The target is an HTH cro/C1-type domain-containing protein from Zavarzinia.

Target sequence: MSAARALFAVVTALAQARLEKGLTLEAVASRVGVSAQALDQWERRQVMPRLENLFGWARALGMTIRVTSGEDQ

Starting antibody Fv, numbered sequentially along each chain: VH: QVQLVQSGAEVQKPGASVKVSCKASGYDFDLYGMNWVRQATGQGLEWMGWMLPILGLIGYAQKFQGRVTLTRNTSISTAYMELTSLRSEDTAVYYCATLILKPKGRPSLREYWGQGTLVTVSS VL: DIQLTQSPSSLSASVGDSVTITCRASQGIGKLLAWYQQRPGKVPEVLIYAASTLQSGVPSRFSGSGSGTDFTLTISSLQPEDVATYYCQKRSSNPNTFGQGTRLEIK

Folding the sequences together gives this model.
């Protein structure tokens, strides 16, 4: 599994969360501090968000990104 | 043309196990969660759990914790649901379903369901 | 786990009527609610998600409203093809619980 595809899964989950919550691109983009166009490009996977914006995006949706150990011991 | 095609009907005895497959096509299988839902004859819908294939993340409904196991084979875009220690109350149609983000035009969500798999548990 | 209770459990109405089905969540769920239609012998289909967003291809006579714990599905100008069982579902977090269903019949 490539790192890029794992990132696509996160971006897809964030886009789905926005739609499931009934929030507009404009409302979420405002909470993140970016343009609605930028957020739209992220959701369409045309542009990958910078790391700071990825965390801000999750927070704008009431979500948290966590780093955990893999299933190794 | 997203499609979910499930394995055929099963007849099992109490105490046995069943494994239902759900083959996906027409979308990126790895990136979207697969839900499992069942419905006994004349009864309501009952959510069993979901899995996100790319990471193997799983959530089970409390009622099924310990009896249900969700797995996948990403190389053939197929999800599996196994239910163990079967009882007559487990007689139901079992569905897979996925929620897909449609990015063209205005982004929207679309949900797709498999055709269902009848599992009959009888002596 | 959050419980969803639908009212009524069944109803009978005439073509052209307006009907309302309610769904009450045991805890607040914001707008994380979907409505499904299951026609006899068919797989369930989403009508509405995010409490009020109409799924593409669904007739505009279906509408949803609500937030928090109280949600409604309204079918205006009932048609013969609307004979079905309707379910609400909590979405987006474990568990994605369904309501018990509301059976709609045409007189």
């Amino acid at each position: 599994m490539s790192a890029a595809r794992a990132l696509f899964a996160v971006v897809t989950a964030l886009a789905q969360a926005r739609l499931e919550k009934g929030l507009t691109l404009e409302a979420v983009a405002s909470r993140v501090g970016v343009s609605a166009q930028a957020l739209d490009q992220w959701e369409r996977r045309q542009v990958m968000p910078r790391l700071e914006n990825l965390f801000g995006w999750a927070r704008a949706l009431g979500m948290t990104i966590r780093v955990t150990s893999g299933e190794d011991q | 043309q997203v499609q979910l095609v499930q394995s055929g009907a099963e007849v099992q005895k109490p105490g046995a196990s069943v494994k239902v497959s759900c083959k996906a096509s027409g979308y990126d299988f790895d990136l979207y969660g697969m839900n499992w839902v069942r419905q006994a004859t004349g009864q309501g819908l009952e959510w069993m759990g979901w899995m996100l294939p790319i990471l193997g993340l799983i959530g089970y409904a409390q009622k099924f914790q310990g009896r249900v196991t969700l797995t996948r084979n990403t190389s053939i875009s197929t999800a599996y649901m196994e239910l163990t220690s079967l009882r007559s109350e487990d007689t139901a149609v079992y569905y897979c379903a996925t929620l897909i983000l449609k990015p063209k035009g205005r982004p929207s969500l679309r949900e797709y369901w498999g055709q269902g798999t009848l599992v009959t548990v009888s002596s | 786990d959050i419980q969803l209770t639908q009212s009524p459990s069944s109803l009978s109405a005439s073509v052209g009527d307006s009907v309302t089905i309610t769904c009450r969540a045991s805890q607040g769920i914001g707008k994380l609610l979907a409505w499904y239609q299951q026609r006899p012998g068919k797989v369930p289909e989403v009508l509405i998600y995010a409490a009020s967003t109409l799924q593409s291809g669904v007739p505009s006579r279906f509408s949803g409203s609500g937030s928090g714990t109280d949600f409604t599905l309204t079918i205006s100008s009932l048609q013969p093809e609307d004979v079905a069982t309707y379910y609400c579902q909590k979405r987006s977090s474990n568990p994605n619980t369904f309501g018990q269903g509301t059976r709609l019949e045409i007189k």

All structures and binding outcomes here come from computation, not measurement.

## Mutant 1

Light L32F is predicted to weaken binding greatly. The CDR-L1 leucine packs against target E20 and K21, whereas phenylalanine keeps only K21. A rigid ring may fit poorly beside these long, charged side chains.

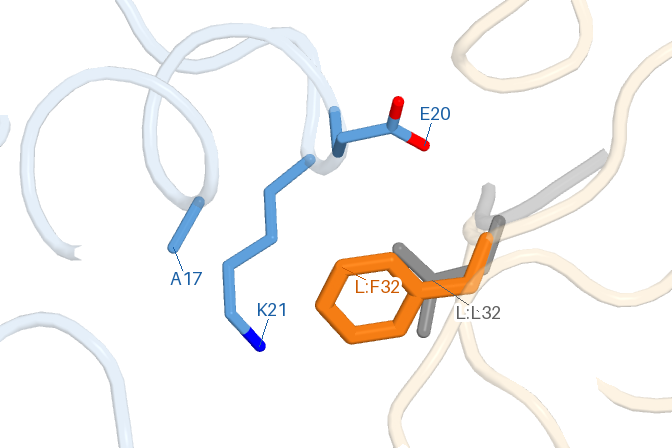
Light L32F beside target E20 and K21, with the old side chain gray, the new one orange and target residues blue. The close-ups each come from a single predicted structure, whose polar contacts are dashed; only those that persist from model to model count as bonds in the text.

## Mutant 2

With heavy S108T + light A50L, predicted affinity decreases sharply. In CDR-H3, threonine gives up serine's faint contact with target L19. In CDR-L2, the larger leucine settles against target K21 and G22. Meanwhile light L32 and R91 lose hold of target E20, salt bridge included, which plausibly outweighs the new packing.

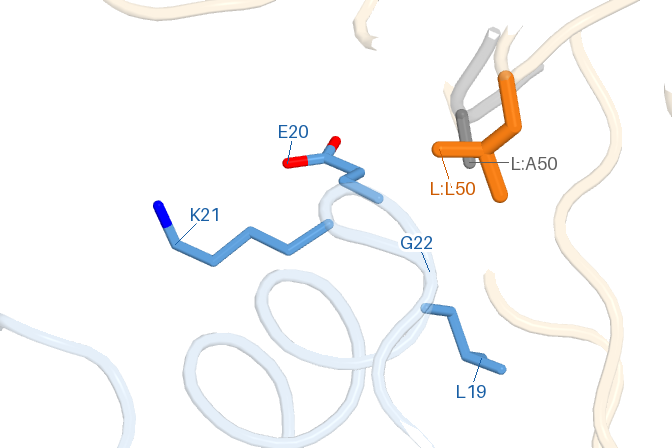
Light A50L near target L19, E20, K21 and G22.

## Mutant 3

Heavy L31I + Y32H is favored by the calculation and becomes the running best. Both sit in CDR-H1. Isoleucine preserves the hydrophobic contact with target F8 and A9, while histidine only grazes target T12 and Q16, where tyrosine packed. The contacts do not explain the gain.

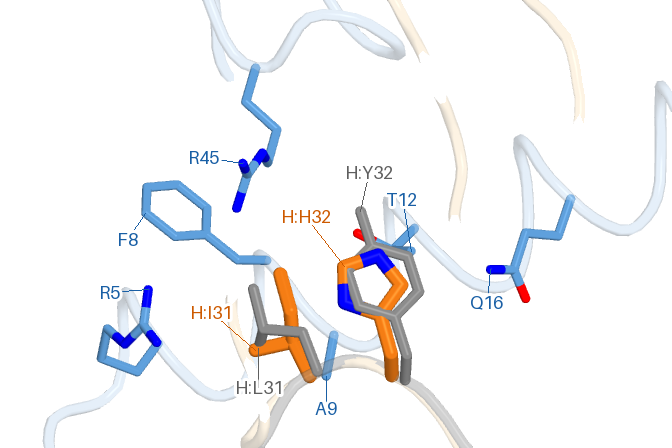
Heavy L31I + Y32H facing target F8, A9, T12 and Q16.

## Mutant 4

Heavy I31V + light L32H is expected to be a much weaker binder. Valine still covers target F8 and A9, and heavy H32 gains packing on target T12. The light-chain histidine packs and hydrogen-bonds with target K21 but leaves E20, echoing the earlier phenylalanine.

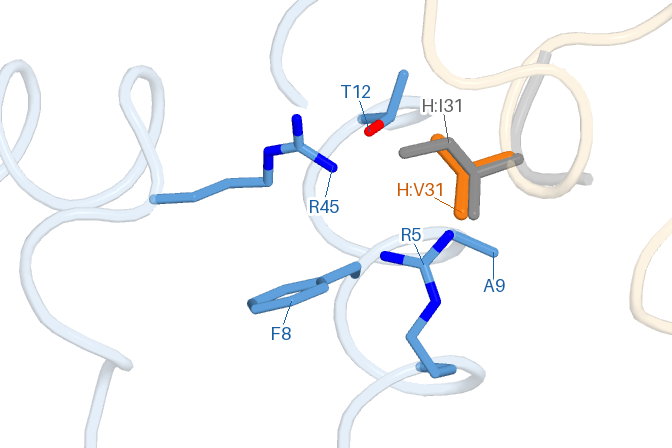
Heavy I31V near target F8, A9 and T12.

## Mutant 5

Predicted affinity is far lower for heavy L99H + light A50N. The CDR-H3 histidine retains the backbone hydrogen bond to target Q16. Light A50 rests against target E20 in the running best; asparagine adds packing on K21 and a hydrogen bond to its backbone. Burying polar groups may cost more than this repays, but the contacts show no clear cause.

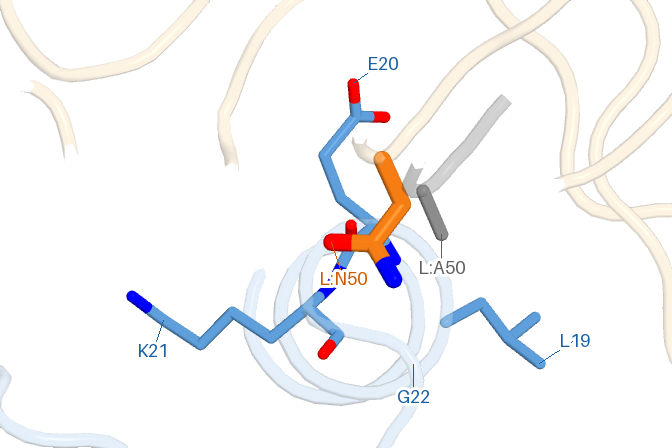
Light A50N beside target E20 and K21.

## Mutant 6

Heavy I31V alone leaves predicted affinity essentially unchanged, and isoleucine stays. The shorter side chain still reaches target F8 and A9, and heavy H32 again meets target T12. This points to light L32H as the liability in mutant 4.

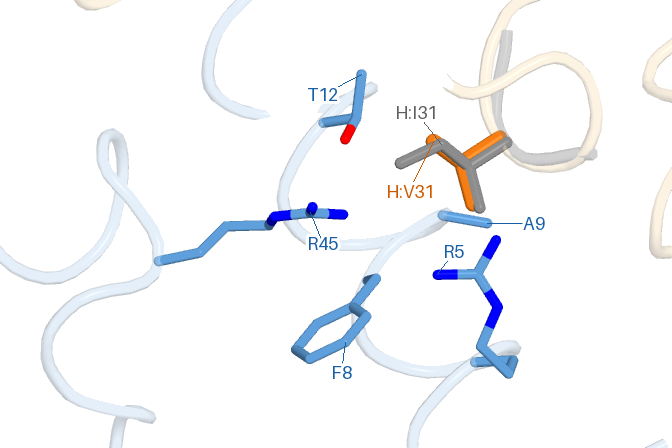
Heavy I31V opposite target F8 and A9.

## Mutant 7

The calculation strongly disfavors heavy D28Y + light R91E. Tyrosine removes a CDR-H1 salt bridge to target R5. In CDR-L3, glutamate replaces the salt bridge to target E20 with a like charge, and heavy L109 also loses E20. New packing on target A6, A9 and R44 apparently cannot offset the poorer electrostatics, though neither substitution is tested alone.

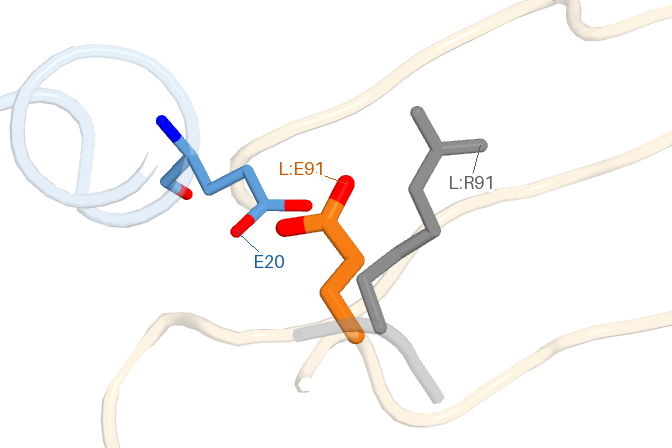
Light R91E next to target E20.

## Mutant 8

For heavy P103T + light L32S, predicted affinity increases, making this the running best. In CDR-H3, threonine keeps proline's packing and backbone hydrogen bond with target R44. The small serine only brushes target E20 and K21, and light A50 also leaves E20. Heavy L99 now packs on target E20 and heavy L101 on target T12, so the pair may let CDR-H3 seat more closely.

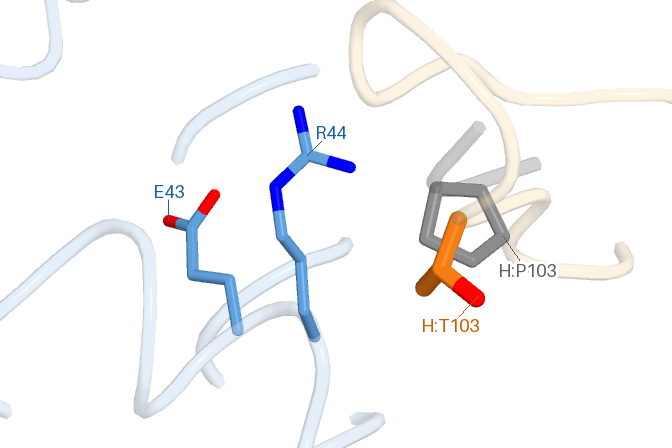
Heavy P103T near target E43 and R44.

## Mutant 9

Light S32Y is expected to be a weaker binder. Unlike serine, tyrosine packs against target E20 and K21 and hydrogen-bonds to K21, while light A50 regains E20. Despite the richer contacts, it is another disfavored ring at this position, suggesting a poor fit for aromatic shapes.

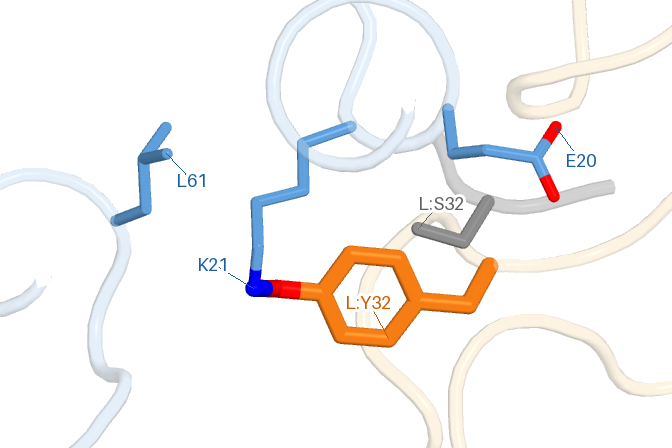
Light S32Y with target E20, K21 and L61.

## Mutant 10

Predicted affinity is lower with heavy D30E + P107W. Glutamate maintains the CDR-H1 salt bridge to target R5. In CDR-H3, tryptophan extends proline's contact with target R44 to L19 and E43, hydrogen-bonding to the latter. However, heavy I31, L101 and T103 lose packing on target F8, A15 and R44, respectively. The bulky ring may displace its neighbors, although the glutamate could contribute.

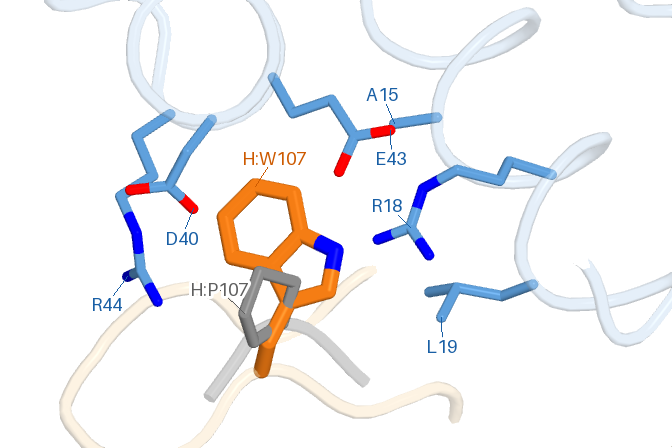
Heavy P107W among target L19, E43 and R44.

## Mutant 11

Heavy S108A makes no appreciable difference to predicted affinity and is not kept. Both small residues merely skim target L19, so the hydroxyl seems dispensable. A hydrogen bond from light S92 to target K21 appears without evident benefit.

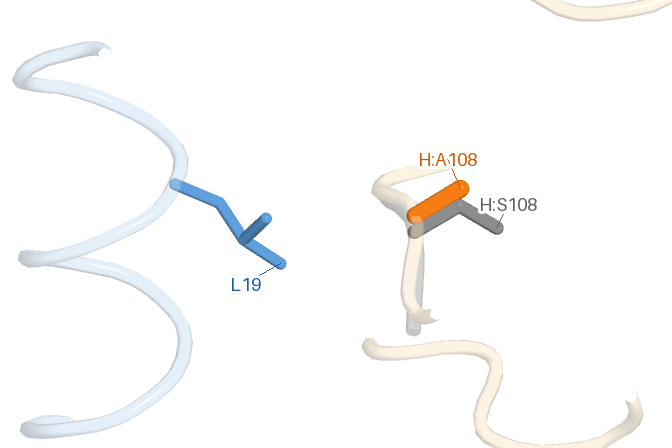
Heavy S108A near target L19.

## Mutant 12

Heavy D30V + L99N is expected to bind about as well as the running best, which stands. Valine forfeits the salt bridge to target R5. Asparagine keeps the backbone hydrogen bond to target Q16 and trades packing on E20 for a hydrogen bond, while light A50 regains E20. The changes may each be minor, or they may cancel.

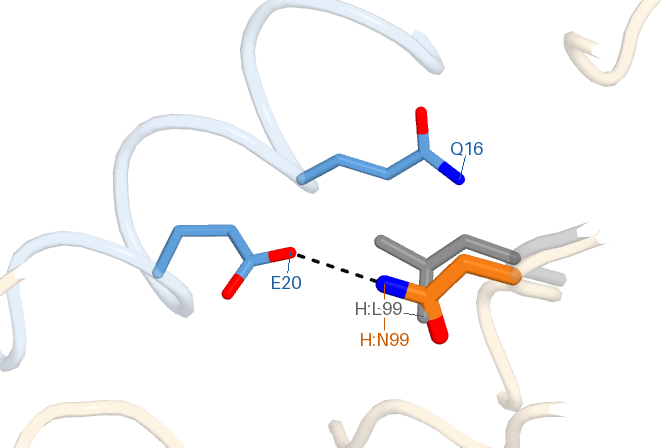
Heavy L99N beside target Q16 and E20.

## Mutant 13

Heavy L109W is predicted to weaken binding. This CDR-H3 leucine spans target Q16, L19 and E20. Tryptophan loses Q16, and heavy L99 loses E20, suggesting that the ring is too large for a site that leucine fills neatly.

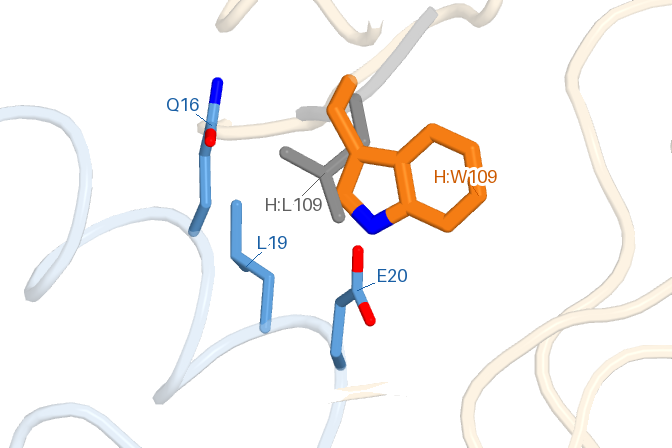
Heavy L109W against target Q16, L19 and E20.

## Mutant 14

The calculation is indifferent to heavy D30Q + light K31Q, and neither is carried forward. The heavy-chain glutamine gives up the salt bridge to target R5, and heavy I31 slips off target F8. Light position 31, in CDR-L1, stays at the fringe of target E20 and K21. Again the charge at heavy 30 looks expendable, perhaps because heavy D28 also pairs with R5.

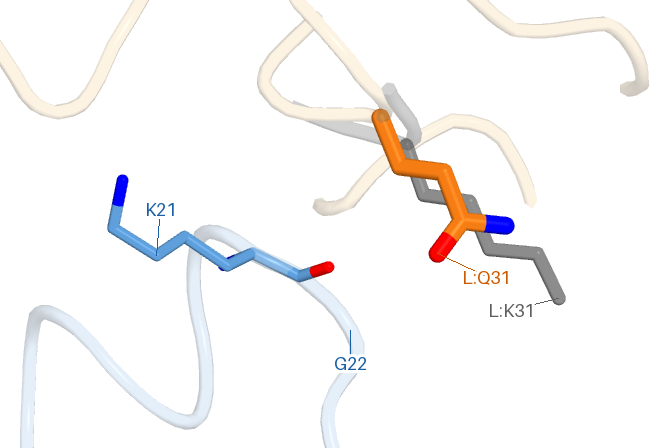
Light K31Q near target K21 and G22.

## Mutant 15

Predicted affinity holds about level with heavy T103D, so threonine remains. Aspartate keeps the backbone hydrogen bond to target R44 but exchanges packing there for a salt bridge to R45. The new charge pair may only just repay the lost packing and the cost of shedding water.

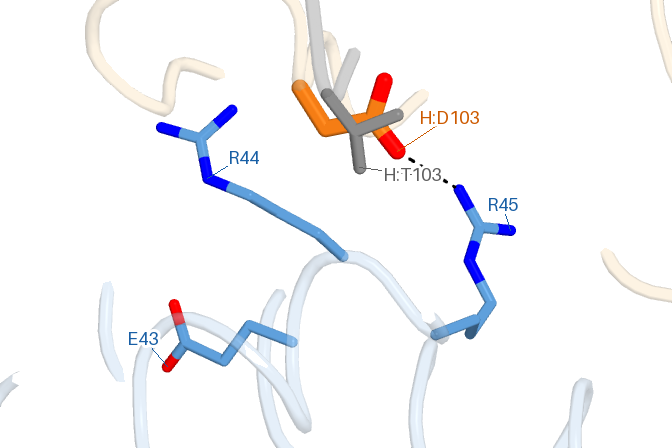
Heavy T103D near target R44 and R45.

## Mutant 16

Heavy P107L is predicted to strengthen binding and joins the running best. Proline packs only on target R44; leucine reaches E43 as well, and light A50 returns to target E20. A medium aliphatic side chain probably covers the nonpolar stems of E43 and R44 without the disruption seen in the tryptophan mutant.

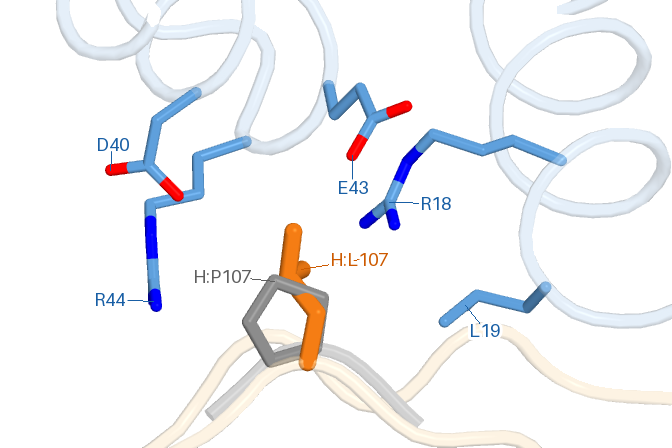
Heavy P107L beside target E43 and R44.

## What the target wants

The best design carries heavy L31I + Y32H + P103T + P107L and light L32S. Its interface is modelled with confidence, and its predicted affinity is far higher than at the start.

Final sequence: VH: QVQLVQSGAEVQKPGASVKVSCKASGYDFDIHGMNWVRQATGQGLEWMGWMLPILGLIGYAQKFQGRVTLTRNTSISTAYMELTSLRSEDTAVYYCATLILKTKGRLSLREYWGQGTLVTVSS VL: DIQLTQSPSSLSASVGDSVTITCRASQGIGKSLAWYQQRPGKVPEVLIYAASTLQSGVPSRFSGSGSGTDFTLTISSLQPEDVATYYCQKRSSNPNTFGQGTRLEIK

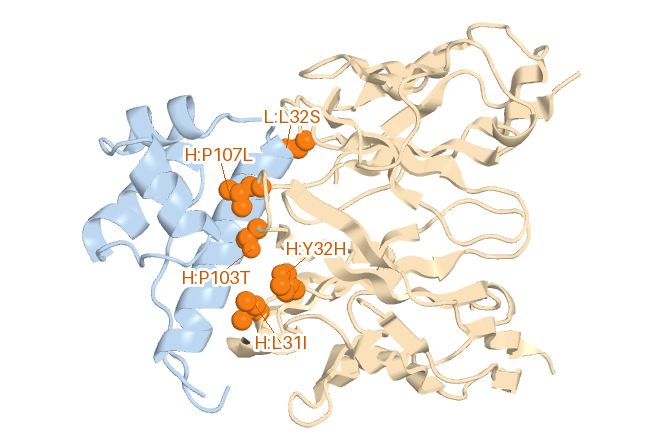
The final complex, with the target pale blue, the binder pale orange and side chains that differ from the start as orange spheres.

The predictions favor moderate aliphatic side chains along the target's helices: isoleucine or valine at heavy 31 for target F8 and A9, leucine at heavy 109 for target Q16, L19 and E20, and leucine at heavy 107 for target E43 and R44. Heavy L52, I54 and L101 add packing, though they were never varied. Backbone hydrogen bonds join heavy 99 to target Q16, and heavy 103 and 105 to target R44.

Among charges, the calculations support keeping light R91 opposite target E20 and heavy D28 opposite target R5, although these were only changed together. Heavy 30 appears more tolerant.

The predictions disfavor aromatic rings at light 32 and heavy 109. On evidence from paired substitutions, they also argue against tryptophan at heavy 107, enlarging light A50 and placing an acid beside target E20. Extra contacts often bring no predicted gain, especially when existing ones are lost in exchange.